Mutations in a minibinder designed against a tail assembly chaperone

The target was a tail assembly chaperone, or possibly one domain of it. Its site comprised an extended stretch of strand and loop from Val27 to Val41, a helical surface from Lys44 to Asp52, and another from Ile113 to Glu124. No experimental measurements were used; all structures and binding effects were computational predictions.

Target sequence: MMELTINEQIYGFNFGVGFLKEINKKVTMPDESIPKKMKEVGLKYYVAEMLDGDVLALIEILKTANVGTEPRVTEKMLSDYIDDESTDLDGLFEEVQDFLSKANATKKDFRKIQKAYEEQMEAEEEQKMAAKAMRDAMLPKEQTS

Starting binder sequence: MRKIRKIFKILKREFKALLEYIRALIEQYKKKGGKISKRFLRFLIREAFKEFVRKAEELLKKV

This is the structural model for those sequences.
């Protein structure tokens, strides 16, 4: 179980089956196999957004993982914690990802999402580099003759 | 060749299914009024194309 100390109190976060059910409910999109059916894809959405550095996604993941645990944390508490200059935000992102990668309920899904996200980032970077090379090749050729 | 025509027929069916799925994704994205990111829409579309390519590669091994 992941723990954070906020305002001198310890808050717990569980990435179990309960977390998986609650996070997935938050987002629905068409099923790839049967597009007229809706599929719950909240884990995929929030993990992909968190990997992109979205702080609001991080807060939603933490809030959802706390639901079955006392004491309860609020979105405002998490927001204030992150706004605190002493908080290691990069470390917090890393810690949440580490727990998701190891928890039985989430580890397979997390690894698939992480791989797909990394592949998308590589593809976007390749597209940027190709576009830049094309612009550079067009400009210098006409201006240096 | 007969095998090539059968493979192409399967690919056409799979590509049509892919386009139907992408249409459904875009319609749901618009219906949600921007509550999900366009980046996530692109993520789902890219994954669908990857699966189509994987299927096409498997079919070509039969040639």
């Amino acid at each position: 179980m992941m723990e954070l100390t906020i305002n001198e109190q310890i808050y717990g976060f569980n990435f179990g089956v309960g977390f998986l059910k609650e996070i997935n409910k938050k987002v629905t999109m068409p099923d790839e196999s049967i597009p007229k059916k809706m599929k719950e894809v909240g884990l995929k959405y929030y993990v992909a957004e968190m990997l992109d550095g979205d702080v609001l996604a991080l807060i939603e993941i933490l809030k959802t993982a706390n639901v079955g645990t006392e004491p309860r944390v609020t979105e405002k508490m998490l927001s204030d914690y992150i706004d605190d200059e002493s908080t290691d935000l990069d470390g917090l992102f890393e810690e949440v990802q580490d727990f998701l990668s190891k928890a039985n309920a989430t580890k397979k899904d997390f690894r698939k999402i992480q791989k797909a996200y990394e592949e998308q980032m590589e593809a976007e970077e390749e597209q940027k580099m190709a576009a830049k090379a094309m612009r550079d090749a067009m400009l210098p050729k006409e201006q240096t003759s | 060749m007969r095998k090539i025509r059968k493979i192409f027929k399967i690919l056409k069916r799979e590509f049509k299914a892919l386009l139907e799925y992408i249409r459904a994704l875009i319609e749901q994205y618009k219906k949600k009024g921007g509550k999900i990111s366009k980046r996530f829409l692109r993520f789902l579309i890219r994954e669908a194309f990857k699966e189509f390519v994987r299927k096409a590669e498997e079919l070509l091994k039969k040639v």

The binder had 63 residues. Its first helix lay along the target's extended stretch, while a connecting loop and the second helix faced the helical surfaces. Each trial was built on, and compared with, the best design up to that point, termed the baseline.

Trial 1. Arginine in place of Tyr21, in the binder's first helix, was predicted to come out behind the baseline. The tyrosine had packed against target Pro30, Asp31, Glu32 and Pro35. Arginine hydrogen-bonded to the backbone of Pro30 and Asp31 but kept packing only against Glu32. Despite its acidic residues, this proline-flanked loop apparently suited a flat ring better than a flexible cation. The mutation was discarded.

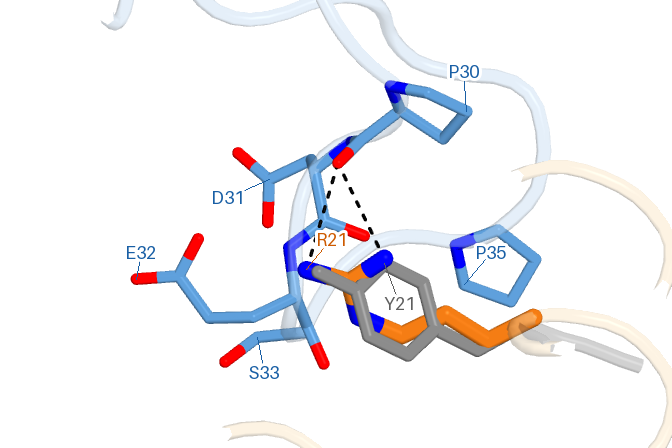
Arginine in place of Tyr21 near target Pro30, Asp31, Glu32 and Pro35, with the old side chain gray, the new one orange and target residues blue. The close-ups each come from a single predicted structure, whose polar contacts are dashed; a bond that most other predictions lack is treated as absent in the text.

Trial 2. The variant with phenylalanine in place of Leu44, in the second helix, was compared with the baseline, and its predicted binding was judged far worse. Leucine had packed against target Met29, whereas the variant could not be placed reliably on the target. Because both side chains are hydrophobic, the ring's size or shape was the likelier problem. Leucine was retained.

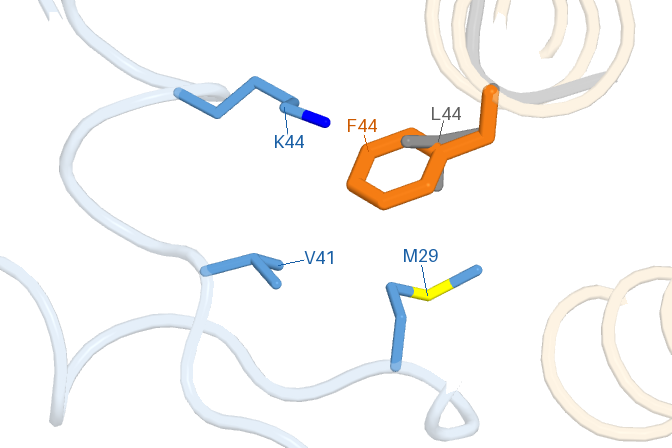
Phenylalanine in place of Leu44, with target Met29, Val41 and Lys44.

Trial 3. For histidine in place of Gln28, in the first helix, predicted binding was essentially unaffected. Like glutamine, histidine packed against target Met29, Pro30 and Met38, and it added a hydrogen bond to the backbone of target Thr28. However, binder Lys32 lost its packing on Met29, and binder Ile36 its packing on target Tyr45. Gain and losses may have canceled, and the baseline stood.

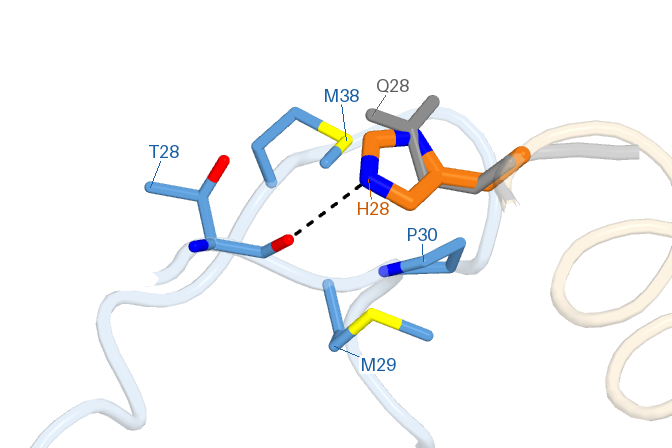
Histidine in place of Gln28, with target Thr28, Met29, Pro30 and Met38.

Trial 4. There was reason to expect that serine in place of Phe40, together with phenylalanine in place of Arg46, would make binding far weaker. In the second helix, Phe40 had covered target Val41, Lys44 and Tyr45, and Arg46 had rested against target Gln120. The variant gave no dependable model of the complex and was dropped. A small, polar serine could plausibly have left the Phe40 patch uncovered, but neither mutation was tested alone.

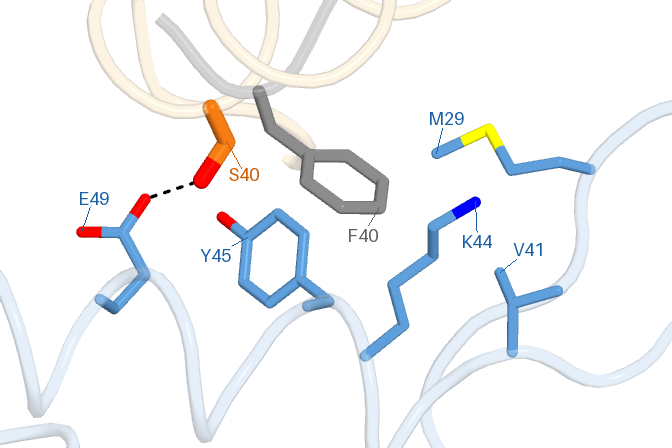
Serine in place of Phe40, with target Met29, Val41, Lys44, Tyr45 and Glu49.

Trial 5. Tryptophan in place of Leu44 was predicted to fall far behind the baseline and was not kept. The leucine's contact with target Met29 had no identifiable replacement, since the binder's position became uncertain. Together with the phenylalanine result, this suggested that the space beside Met29 accommodated a branched aliphatic side chain but not a bulky aromatic one.

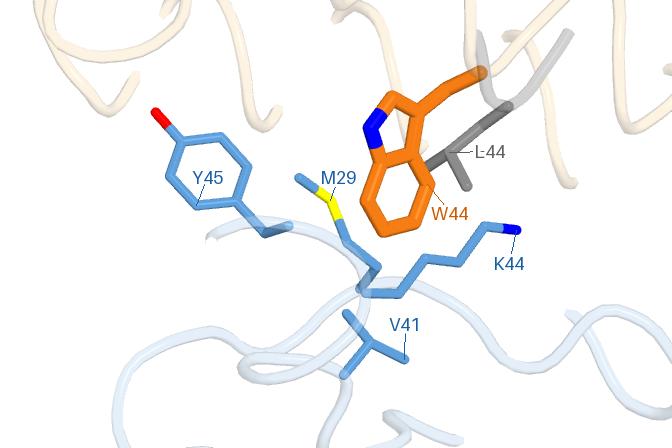
Tryptophan in place of Leu44, with target Met29, Val41, Lys44 and Tyr45.

Trial 6. A variant with leucine in place of Phe40 and glutamine in place of Leu44 was assessed next, and its computed binding was far worse. The original residues, one helical turn apart, had formed a hydrophobic surface against target Met29, Val41, Lys44 and Tyr45. No trustworthy bound arrangement emerged. Shrinking one residue and making the other polar probably eroded that surface, although their shares could not be separated. Both originals stayed.

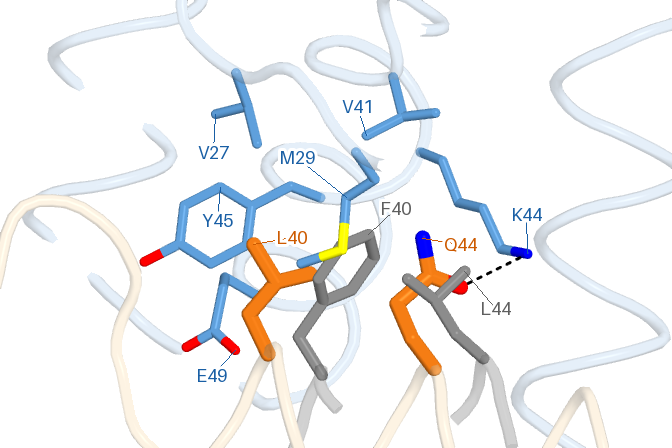
Leucine in place of Phe40 and glutamine in place of Leu44, with target Met29, Val41, Lys44 and Tyr45.

Trial 7. With aspartate in place of Tyr21 and alanine in place of Arg46, the prediction was much poorer binding. The variant had no well-defined position on the target and was discarded. Aspartate removed the ring that had spanned target Pro30 to Pro35 and could have been repelled by target Asp31 and Glu32. Alanine removed the long side chain that had reached target Gln120. Either change, or both, could have been responsible.

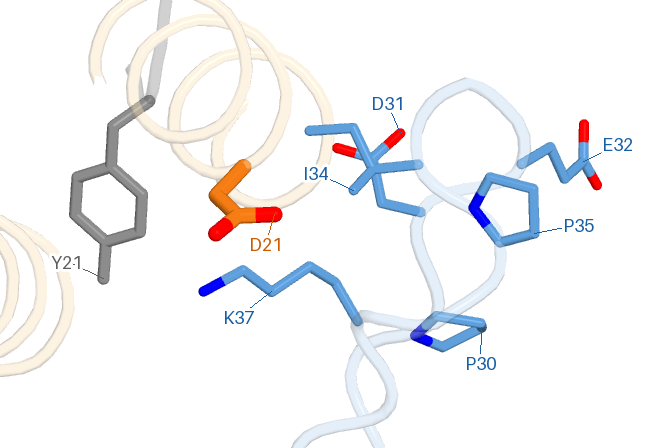
Aspartate in place of Tyr21, with target Pro30, Asp31, Glu32 and Pro35.

Trial 8. There was reason to expect that asparagine in place of Glu51, in the second helix, would strengthen binding. The glutamate had made no persistent contact with the target, whereas asparagine hydrogen-bonded to target Glu32. A neutral amide can donate a hydrogen bond to a carboxylate, and the exchange may also have relieved repulsion between two acidic side chains. This variant became the baseline.

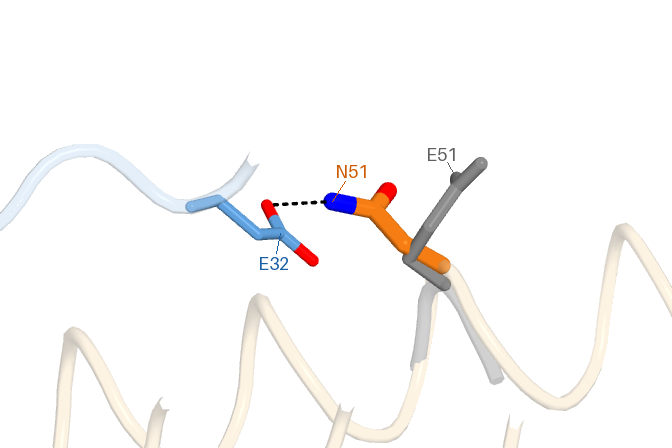
Asparagine in place of Glu51, with target Glu32.

Trial 9. Glycine in place of the binder's Ala48, in the second helix, was predicted to come out about level with the baseline. Both residues only grazed target Glu32, so the alanine methyl group seemed to contribute little to the interface. Glycine generally destabilizes helices, but no clear penalty appeared here. Alanine was retained.

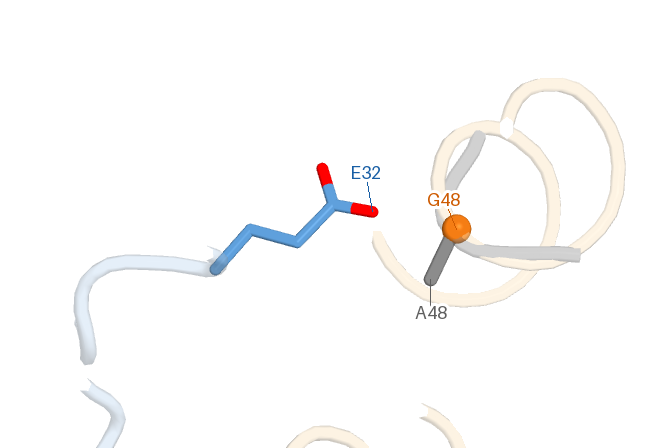
Glycine in place of binder Ala48, with target Glu32.

Trial 10. The variant with isoleucine in place of Ala17 and threonine in place of Ser37 was compared with the baseline, and its predicted binding was judged better. In the first helix, Ala17 had lacked a steady contact, but the longer isoleucine reached target Pro35. In the connecting loop, threonine preserved the serine's hydrogen bond to target Glu49 and also packed against that residue. Binder Glu20 gained packing on Pro35, as did binder Ile36 on target Met29. Added nonpolar surface plausibly helped, though neither mutation could be credited individually. Both were carried forward.

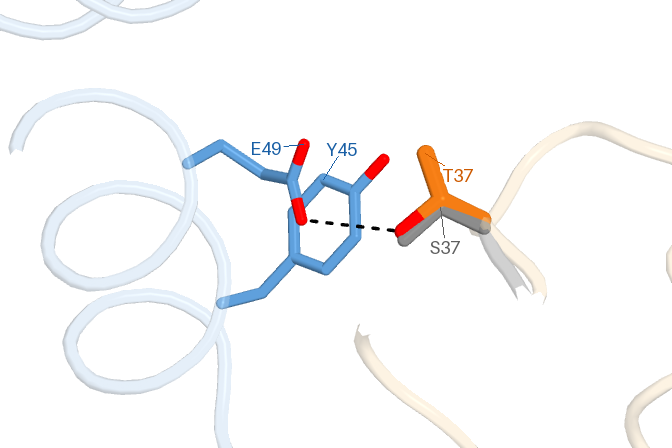
Threonine in place of Ser37, with target Tyr45 and Glu49.

Trial 11. For histidine in place of Arg46, the computed outcome was improved binding. Arginine had packed only against target Gln120, whereas histidine lay against Glu119, Gln120 and Ala123. Binder Arg39 gained a hydrogen bond to Gln120, binder Phe43 gained packing on target Ala48, and binder Lys50 exchanged its salt bridge with Glu119 for packing. The compact ring may have let the second helix seat more closely against the target. The mutation joined the baseline.

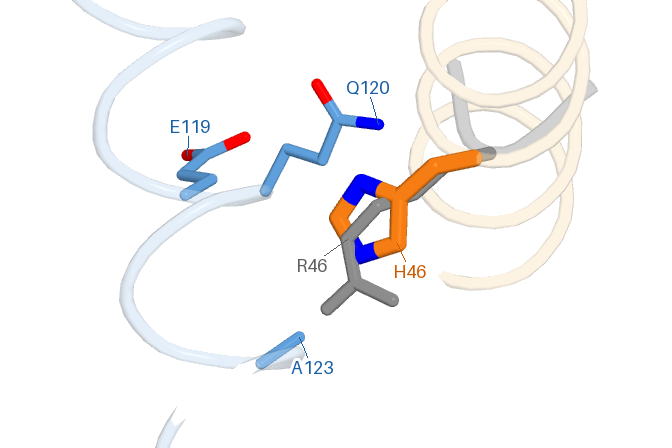
Histidine in place of Arg46, with target Glu119, Gln120 and Ala123.

Trial 12. Asparagine in place of Glu14, in the first helix, was expected to make binding neither appreciably stronger nor weaker. Neither residue made a lasting contact with the target. The same exchange had helped at position 51, presumably because an acidic partner was within reach there. The baseline was unchanged.

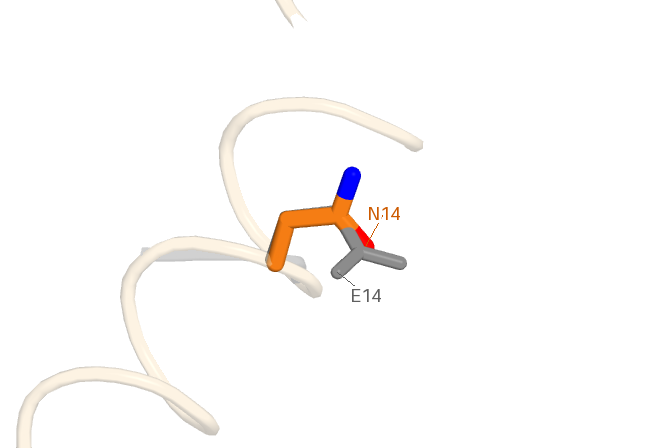
Asparagine in place of Glu14, with no target residue close enough to be drawn.

Trial 13. Glycine in place of binder Ala48, tested on the updated baseline, was again predicted to come out about level. As before, alanine and glycine each made only marginal contact with target Glu32. The intervening mutations had apparently not made this position more important, and alanine stayed.

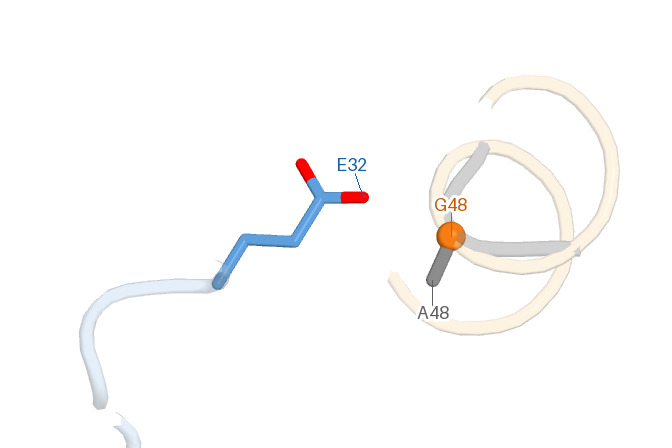
Glycine in place of binder Ala48 on the updated baseline, with target Glu32.

Trial 14. A variant with glutamate in place of Arg39 and valine in place of Phe40 was evaluated, and its predicted binding was far worse. Arg39 had formed salt bridges with target Glu49 and Asp52 and a hydrogen bond to Gln120, while Phe40 had packed against target Lys44, Tyr45 and Ala48. The complex could no longer be modelled with confidence. Charge reversal beside two carboxylates and loss of the aromatic ring were both plausible causes, and the pair was rejected.

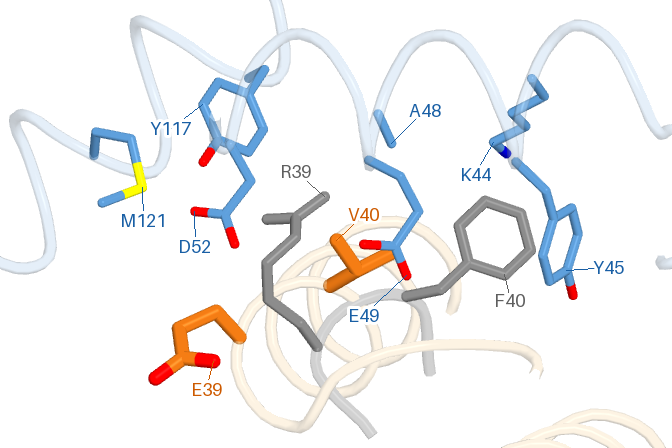
Glutamate in place of Arg39 and valine in place of Phe40, with target Lys44, Tyr45, Ala48, Glu49 and Asp52.

Trial 15. With histidine in place of Gln28 and glutamine in place of Leu44, the prediction was much poorer binding. Histidine again hydrogen-bonded to the backbone of target Thr28 but lost the packing on target Met38. Gln44 still touched target Met29 and added a hydrogen bond to target Lys44. Binder Lys32 lost its contacts with Thr28 and Met29, and binder Arg39 its hydrogen bond to Gln120. Binder Phe40 gained packing on Met29, and Lys50 regained its salt bridge with target Glu119. Since histidine alone had been neutral on an earlier baseline, a polar amide at the hydrophobic position 44 was the likelier cause, though it was never isolated. Neither mutation was kept.

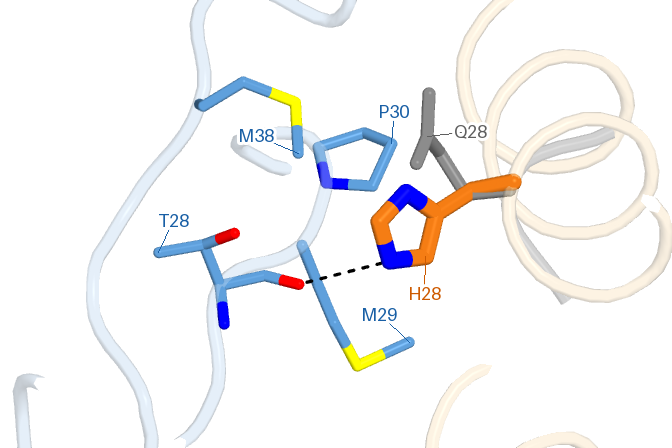
Histidine in place of Gln28, with target Thr28, Met29, Pro30 and Met38.

Trial 16. Valine in place of Ile36, together with lysine in place of Arg42, was expected to leave binding about the same. In the loop, the shorter valine kept the isoleucine's contact with target Tyr45 but no longer reached Met29. In the second helix, Arg42 had only brushed target Gln120 and Glu124, and lysine brushed Gln120 alone. These conservative changes seemed to affect only peripheral contacts and were not adopted.

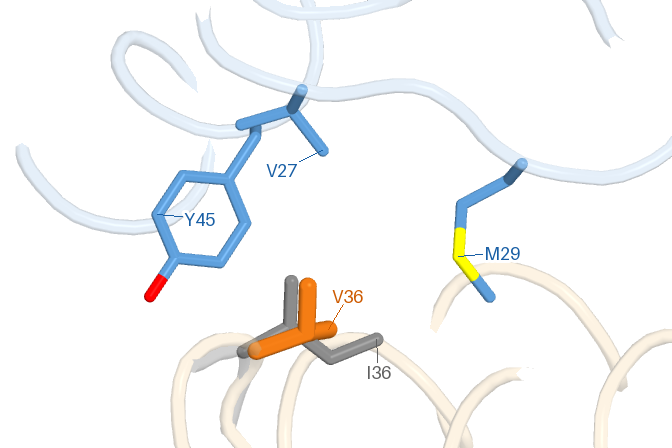
Valine in place of Ile36, with target Val27, Met29 and Tyr45.

The best design overall was the one from trial 11, which carried Ile17, Thr37, His46 and Asn51. Its interface was modelled with confidence, and it was predicted to bind far better than the starting design.

Final binder sequence: MRKIRKIFKILKREFKILLEYIRALIEQYKKKGGKITKRFLRFLIHEAFKNFVRKAEELLKKV

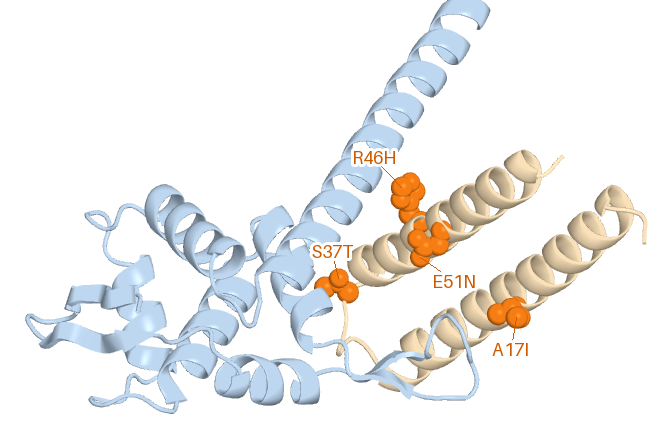
The final complex, with the target pale blue, the binder pale orange and the side chains that differ from the start as orange spheres.

Taken together, the predictions favored a binder with a closely fitted hydrophobic center. Leu44 against target Met29 was preferred to every alternative tried. The aromatic Phe40 and Phe43 covered the surface around target Lys44, Tyr45 and Ala48, with Phe43 extending to Ala116, Tyr117 and Gln120, although Phe40 was only mutated in pairs and Phe43 not at all. Along the target's extended stretch, the favored design placed an aromatic ring at position 21 across Pro30 to Pro35, a hydrophobic residue at 17 against Pro35, and glutamine at 28 over Met29 and Pro30.

Around this center, the predictions favored partners for the target's acidic residues: a hydroxyl at binder position 37 for Glu49, a positive charge at 39 for Glu49 and Asp52, a neutral amide at 51 for Glu32, and a histidine ring at 46 against Glu119 to Ala123. They argued against aromatic residues at 44 and arginine at 21. On the less direct evidence of paired mutations, they also disfavored a polar residue at 44, smaller residues at 40, and acidic residues at 21 or 39.